# A minibinder against a DUF3809 domain from Thermaceae

The surface covered on this target, a DUF3809 domain-containing protein from Thermaceae, comprised one face of a helix, the adjacent strands and several loops. Its middle was largely hydrophobic, with basic side chains around the rim.

Target sequence: MTLERTFELRIPGTPAELLTPERVFGGRPPFRDLRREGEYLMGELVTYTPLIGDLRFPFRSRLQAEAEGRASLVALFPGDEGGEPPAFWAELSGEGTAVGDALAYTITVRLHAQLPEGEKWGGKALRRMAEAAFQRTISRALETLNQG

Starting sequence of the 69-residue, three-helix binder: SNLDAIAMFLLDAVAEALDEDADEEELEEMIEFLEGVENDDEISSEVKELAREVLREAREELRRKRRRR

Modelled complex:
């Protein structure tokens, strides 16, 4: 199951900082463990749930420098190729531009969960509750990001 | 397990929906889901125990709403 949201963010920064998103966002919720390995940006989106505490959505993106003053993130699968997908994971993609003394981002977040197949747990009931759960989760993540 | 993790995620959502005055149809779907989790041999006893607690709350809330009809 997948739910997607696009959001915009504007923060102070220089054009060079478009190429170091791990420094720009690294201490900002909902992101955790943001790191750079070559051209790959990796980390987790984290939200809090009352029953289980931290819920983690790992992601992996490729950072690409575009024209001067622009950069993009291309989402990749964060798990091992050919392996079973994790229960939860995320895609983080988008574009950033340097405008004056600020960085303007348009970011798309896609959250994935590996739901059981078939009619397990009531089938339709499962799918409706999963959709509601995902909408709450992505809304919390976006609220956290806007407040931080 | 992945299945335990998914069940816990959905249990959290159901518990939150119960606090937000779910309607009768929503409660019936929650109960169907919760009963499915409780009866699933692949789910850990710890997760099933939480499902039972939420199921008690959902059933009680459904009873209250039916009395008001």
């Amino acid at each position: 199951m997948t739910l997607e949201r696009t959001f915009e963010l504007r923060i102070p920064g220089t054009p060079a900082e478009l190429l170091t998103p791990e420094r720009v966002f690294g201490g900002r919720p909902p992101f955790r463990d943001l790191r750079r390995e070559g051209e790959y940006l990796m980390g987790e989106l984290v939200t809090y749930t009352p029953l289980i505490g931290d819920l983690r959505f790992p992601f992996r993106s490729r950072l690409q420098a575009e024209a001067e003053g622009r950069a993009s993130l291309v989402a990749l699968f964060p798990g091992d190729e050919g392996g079973e997908p994790p229960a939860f994971w995320a895609e983080l993609s988008g574009e950033g531009t340097a405008v004056g003394d600020a960085l303007a981002y348009t970011i798309t977040v896609r959250l994935h969960a590996q739901l059981p197949e078939g009619e397990k747990w009531g089938g339709k009931a499962l799918r409706r509750m999963a959709e509601a759960a995902f909408q709450r989760t992505i809304s919390r993540a976006l609220e956290t990001l806007n407040q931080g | 397990s992945n299945l335990d993790a998914i069940a816990m995620f959905l249990l959290d959502a159901v518990a939150e929906a119960l606090d937000e005055d779910a309607d009768e149809e929503e409660l019936e779907e929650m109960i169907e889901f919760l009963e499915g989790v409780e009866n699933d041999d692949e789910i850990s006893s710890e997760v099933k125990e939480l499902a039972r607690e939420v199921l008690r709350e959902a059933r009680e809330e459904l009873r209250r709403k039916r009395r008001r009809r």

All structures and effects on binding described here were computed by prediction, not measured at the bench. Each mutant was made from the current lead, initially the starting design, and compared with it. Swaps always refer to binder residues.

## The first helix and the charged rim

Phe9Lys/Asp12His replaced a ring lying against target Leu55, Phe88, Ala133 and Phe134, and an aspartate that touched target Thr49 and hydrogen-bonded to the Leu51 backbone. The pair was predicted to impair binding. The binder shifted, with Lys9 and His12 bonding to the target backbone at Arg56 and Ile52, respectively. Lys9 lacked the Ala133 and Phe134 contacts, and its charge probably suited the hydrophobic site poorly, though either swap could have contributed.

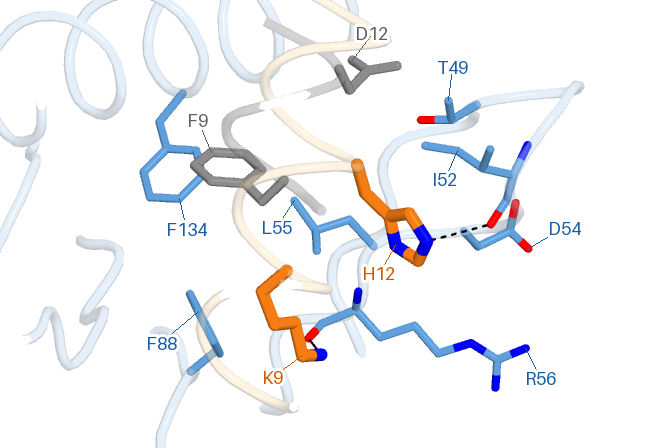
Phe9Lys/Asp12His near target Ile52, Leu55 and Phe88, with old side chains gray, new ones orange and target residues blue. These views use one predicted model apiece and draw its polar contacts as dashes; the text counts only contacts that most of the models share.

Asp12Ser/Glu29His changed the same aspartate and a glutamate salt-bridged to target Arg128. The predicted effect was neutral, and neither swap was kept. Ser12 preserved the bond to the target's Leu51 backbone, while His29 traded the salt bridge for contact with target Ala125.

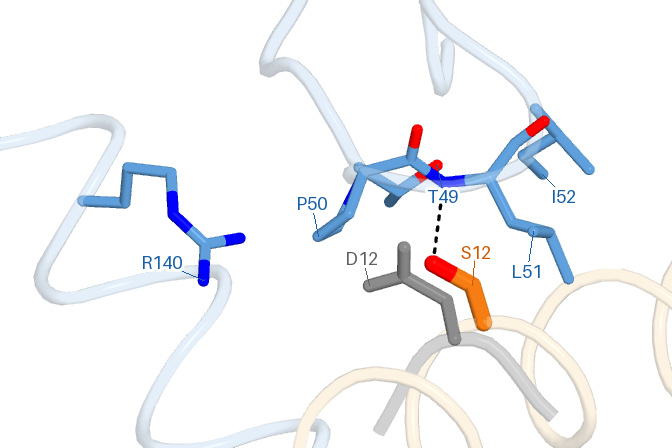
Asp12Ser beside target Thr49, Pro50 and Leu51.

Leu3Glu put an acid where leucine had touched target Pro116, Lys120 and Trp121. Predicted binding was essentially unchanged. Glu3 formed a salt bridge with Lys120, perhaps offsetting the lost packing.

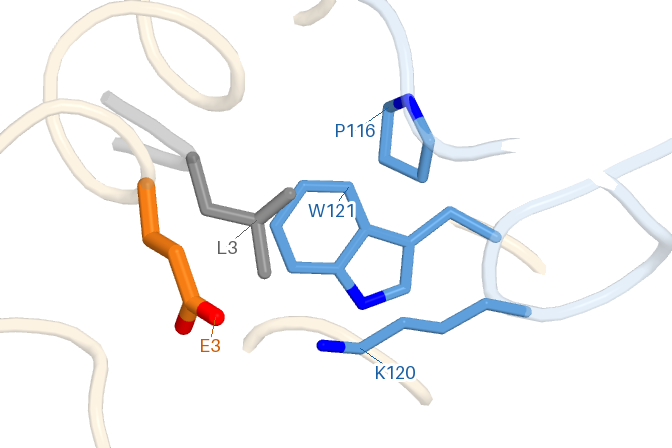
Leu3Glu with target Pro116, Lys120 and Trp121.

Glu29Leu/Asp40Gln removed the acids paired with target Arg128 and Lys120, respectively. This mutant was predicted to be deleterious. Leu29 lay against the target helix and Gln40 hydrogen-bonded to target Lys120 and Trp121, but both salt bridges vanished, as did the one from binder Glu42. The new contacts apparently could not replace so much charge pairing.

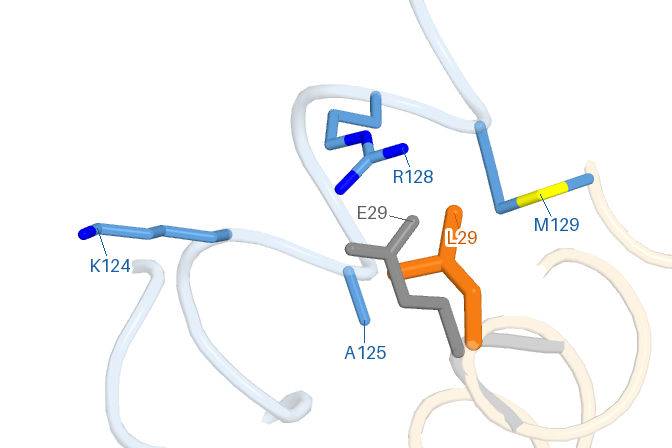
Glu29Leu near target Ala125, Arg128 and Met129.

## The hydrophobic middle

Phe33Arg exchanged a second-helix ring that rested on target Trp121, Leu126 and Met129. It was predicted to impair binding. Arg33 retained the latter two partners but lost Trp121, suggesting that this nonpolar patch preferred an aromatic ring to a flexible cation.

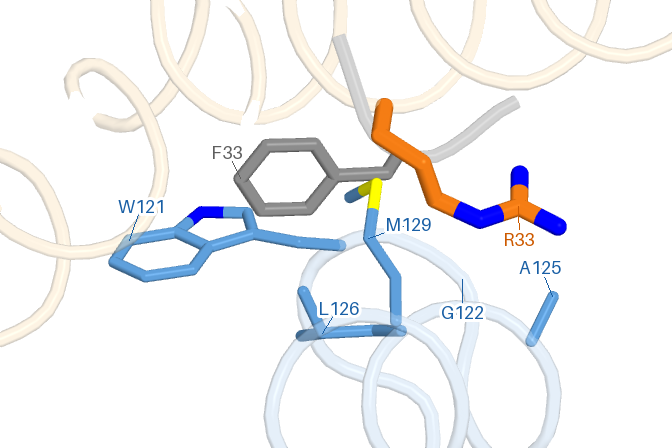
Phe33Arg among target Trp121, Leu126 and Met129.

Met8Phe enlarged a first-helix side chain in contact with target Ile52. The swap was predicted to be neutral. Phe8 met the same isoleucine, and its extra bulk found no further partner.

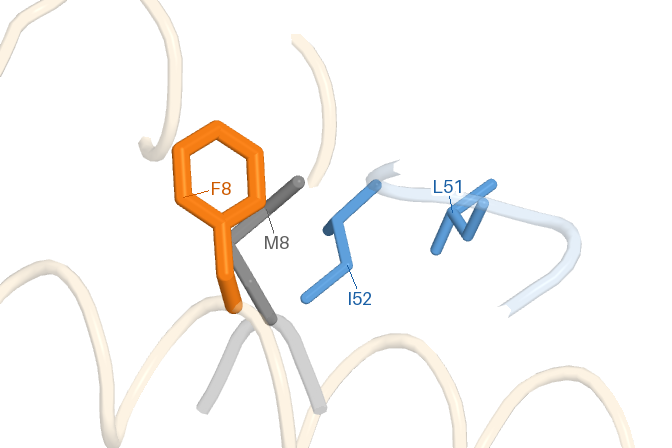
Met8Phe beside target Leu51 and Ile52.

Phe9Arg/Glu20Met replaced the ring spanning the target's strands and helix, together with a loop glutamate paired with target Arg136. The combination was predicted to be deleterious. Arg9 touched target Leu55 and Phe88 but not the helix, and Met20 merely grazed Arg136. Either loss might have been responsible.

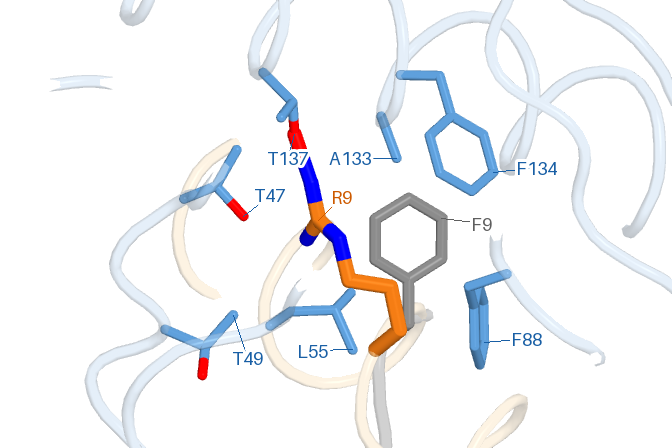
Phe9Arg among target Leu55, Phe88, Ala133 and Phe134.

Met30His altered a second-helix residue leaning on target Met129. Binding was predicted to stay about the same. His30 kept that contact, which seemingly did not require methionine.

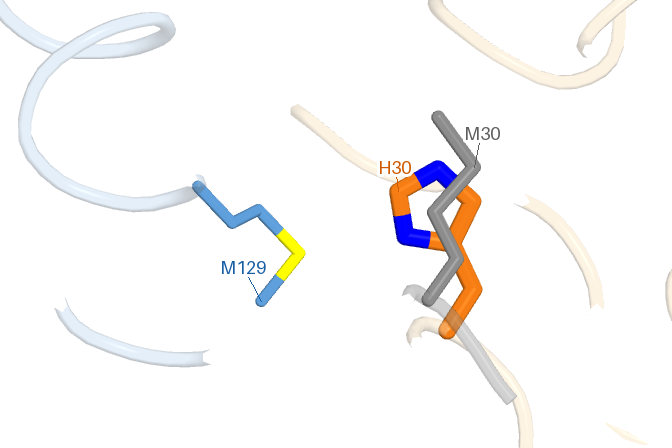
Met30His next to target Met129.

Phe9Met placed a flexible, nonpolar chain where the ring had joined target Leu55 and Phe88 to Ala133 and Phe134. The swap was predicted to impair binding. Met9 held the strand contacts and reached target Met1 but, like lysine and arginine, let go of the helix. Hydrophobicity alone appeared insufficient here.

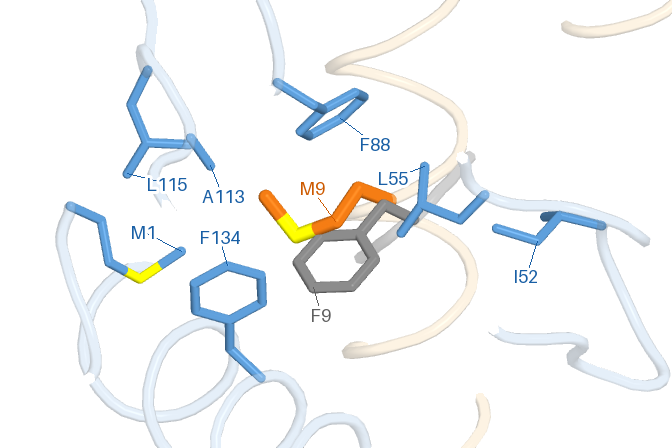
Phe9Met with target Met1, Leu55, Phe88 and Phe134.

Phe9Tyr added a hydroxyl to that same bridging ring. This mutant was predicted to improve binding and became the current lead. Tyr9 preserved the ring's packing and hydrogen-bonded to target Thr137 and the Ala133 backbone. The likely advantage was a shape that still spanned the site, now tipped with a polar group that had partners within reach.

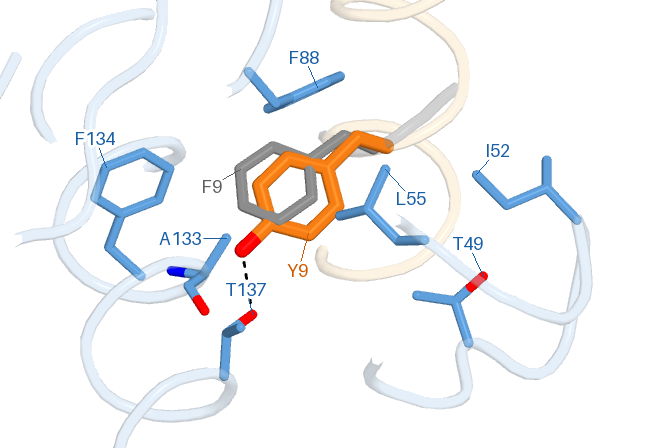
Phe9Tyr among target Phe88, Ala133, Phe134 and Thr137.

## The second and third helices

Glu26Phe changed a second-helix residue that had no persistent contact with the target. It was predicted to be beneficial and joined Tyr9 in the current lead. Phe26 settled against target Arg128 and Met129, probably extending the nonpolar interface over the methionine and the arginine's hydrocarbon stem.

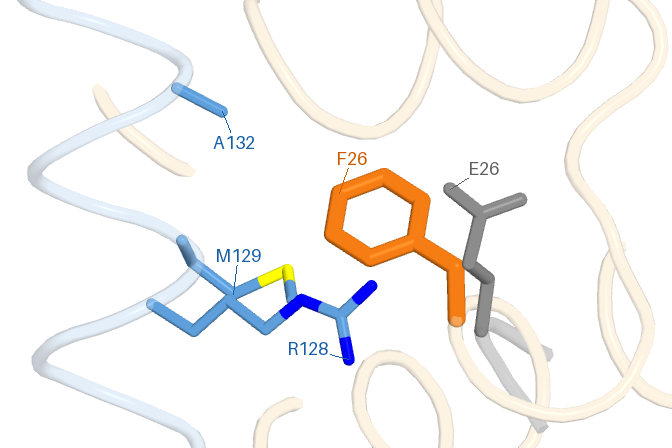
Glu26Phe near target Arg128, Met129 and Ala132.

Glu25Gly/Phe26Met replaced that ring on target Arg128 and Met129, along with a neighboring glutamate that made no lasting target contact. The pair was predicted to impair binding severely. Met26 only brushed Met129, and Gly25 gained no partner. Lost ring packing and glycine's tendency to destabilize helices were both plausible causes, which this mutant could not separate.

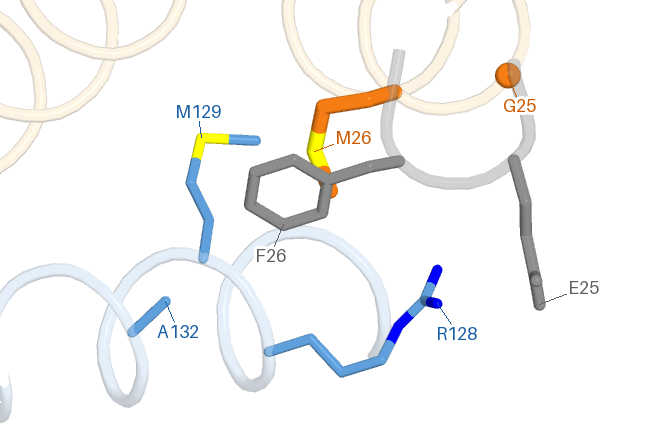
Glu25Gly/Phe26Met with target Arg128, Met129 and Ala132.

Glu60Arg reversed a charge on the third helix, away from the target. It was predicted to be neutral, consistent with Arg60 also remaining outside the interface.

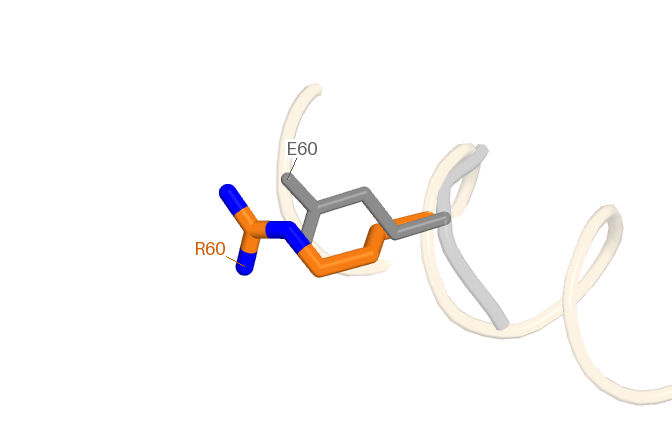
Glu60Arg, with no target residue near enough to show.

## Along the target's loops

Asp12Ser/Ala13Ser changed the aspartate beside target Thr49 and Leu51 and an alanine touching target Ala133. The mutant was predicted to improve binding, and both serines entered the current lead. Ser12 kept the bond to the Leu51 backbone, Ser13 stayed against Ala133, and binder Met8 gained contact with target Leu51. These small differences did not clearly explain the gain, and neither swap was examined alone.

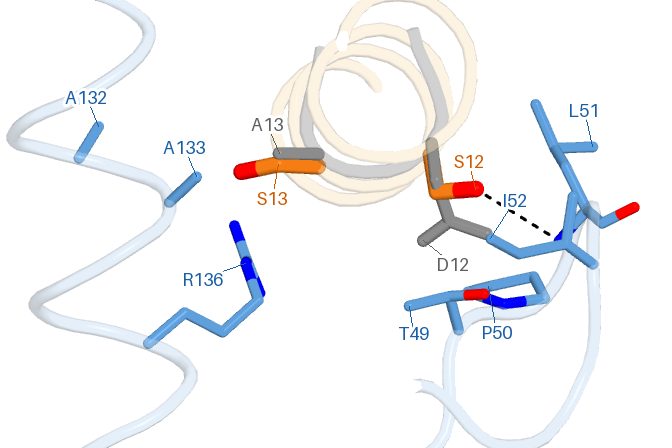
Asp12Ser/Ala13Ser near target Thr49, Leu51 and Ala133.

Ile6Asn introduced an amide where isoleucine had nestled among target Ala87, Phe88, Gln114 and Trp121. The change was predicted to be deleterious. Asn6 still touched both aromatics and bonded to the Gln114 backbone, but lost Ala87. The hydrogen bond probably failed to repay the cost of removing water from a polar group in these oily surroundings.

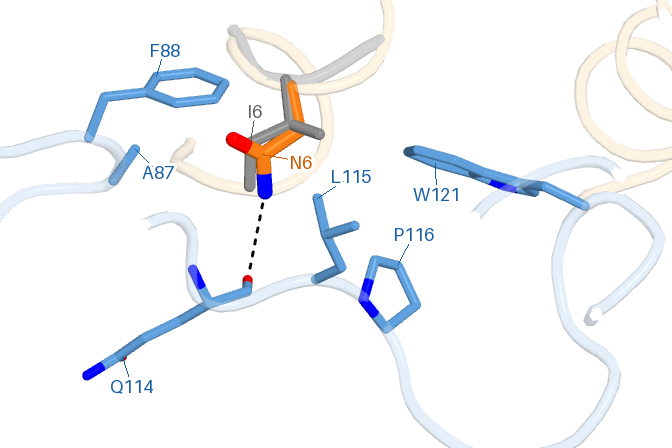
Ile6Asn among target Ala87, Phe88, Gln114 and Trp121.

Glu42Gln removed the charge from a loop residue salt-bridged to target Lys120. Predicted binding held roughly level. Gln42 hydrogen-bonded to the same lysine, which may have sufficed with binder Asp40 still supplying a negative charge.

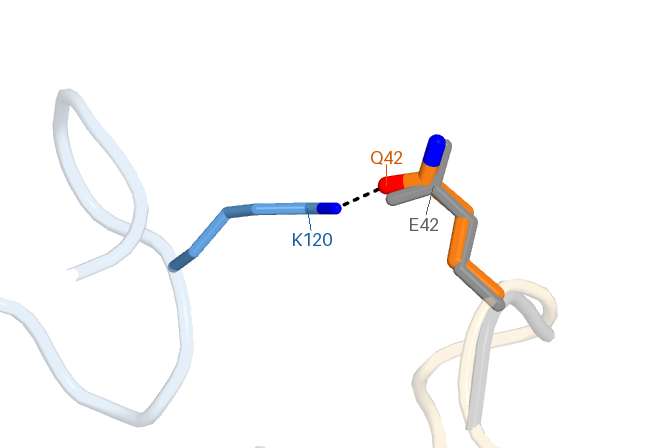
Glu42Gln beside target Lys120.

Asn2Met altered a residue at the start of the first helix that touched target Ala87. It was predicted to be neutral and was not retained. Met2 kept Ala87 and added target Gln114, a contact perhaps too peripheral to matter.

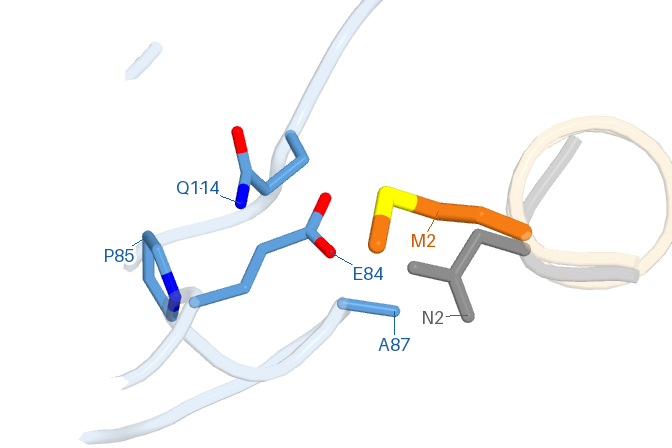
Asn2Met near target Pro85, Ala87 and Gln114.

## The interface as a whole

The best design carried Phe9Tyr/Asp12Ser/Ala13Ser/Glu26Phe. Together these swaps were predicted to improve binding greatly over the start, and the interface was modelled with confidence.

Final binder sequence: SNLDAIAMYLLSSVAEALDEDADEEFLEEMIEFLEGVENDDEISSEVKELAREVLREAREELRRKRRRR

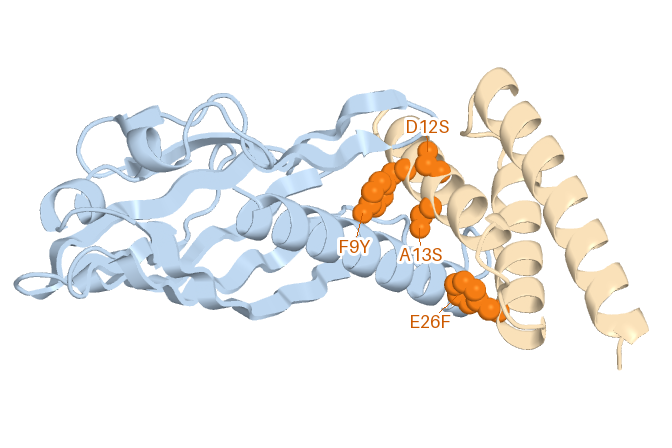
The final complex, with the target pale blue, the binder pale orange and side chains that differ from the start as orange spheres.

The predictions favored aromatic rings at three binder positions: tyrosine at 9, spanning the target's strands and helix and bonding to its Ala133 and Thr137; phenylalanine at 26, over target Arg128 and Met129; and phenylalanine at 33, against target Trp121. They also favored a nonpolar side chain at 6, serines at 12 and 13 taken together, and acids facing the basic rim. Binder positions 2, 3, 8, 30, 42 and 60 tolerated the swaps tried without predicted gain.

The changes to avoid, by the same predictions, were flexible or charged replacements for the rings at 9 and 33, a polar amide at 6, and the loss of the ring at 26 combined with glycine at 25. An individual salt bridge at the rim could be spared, but replacing the acids at 29 and 40 together was disfavored.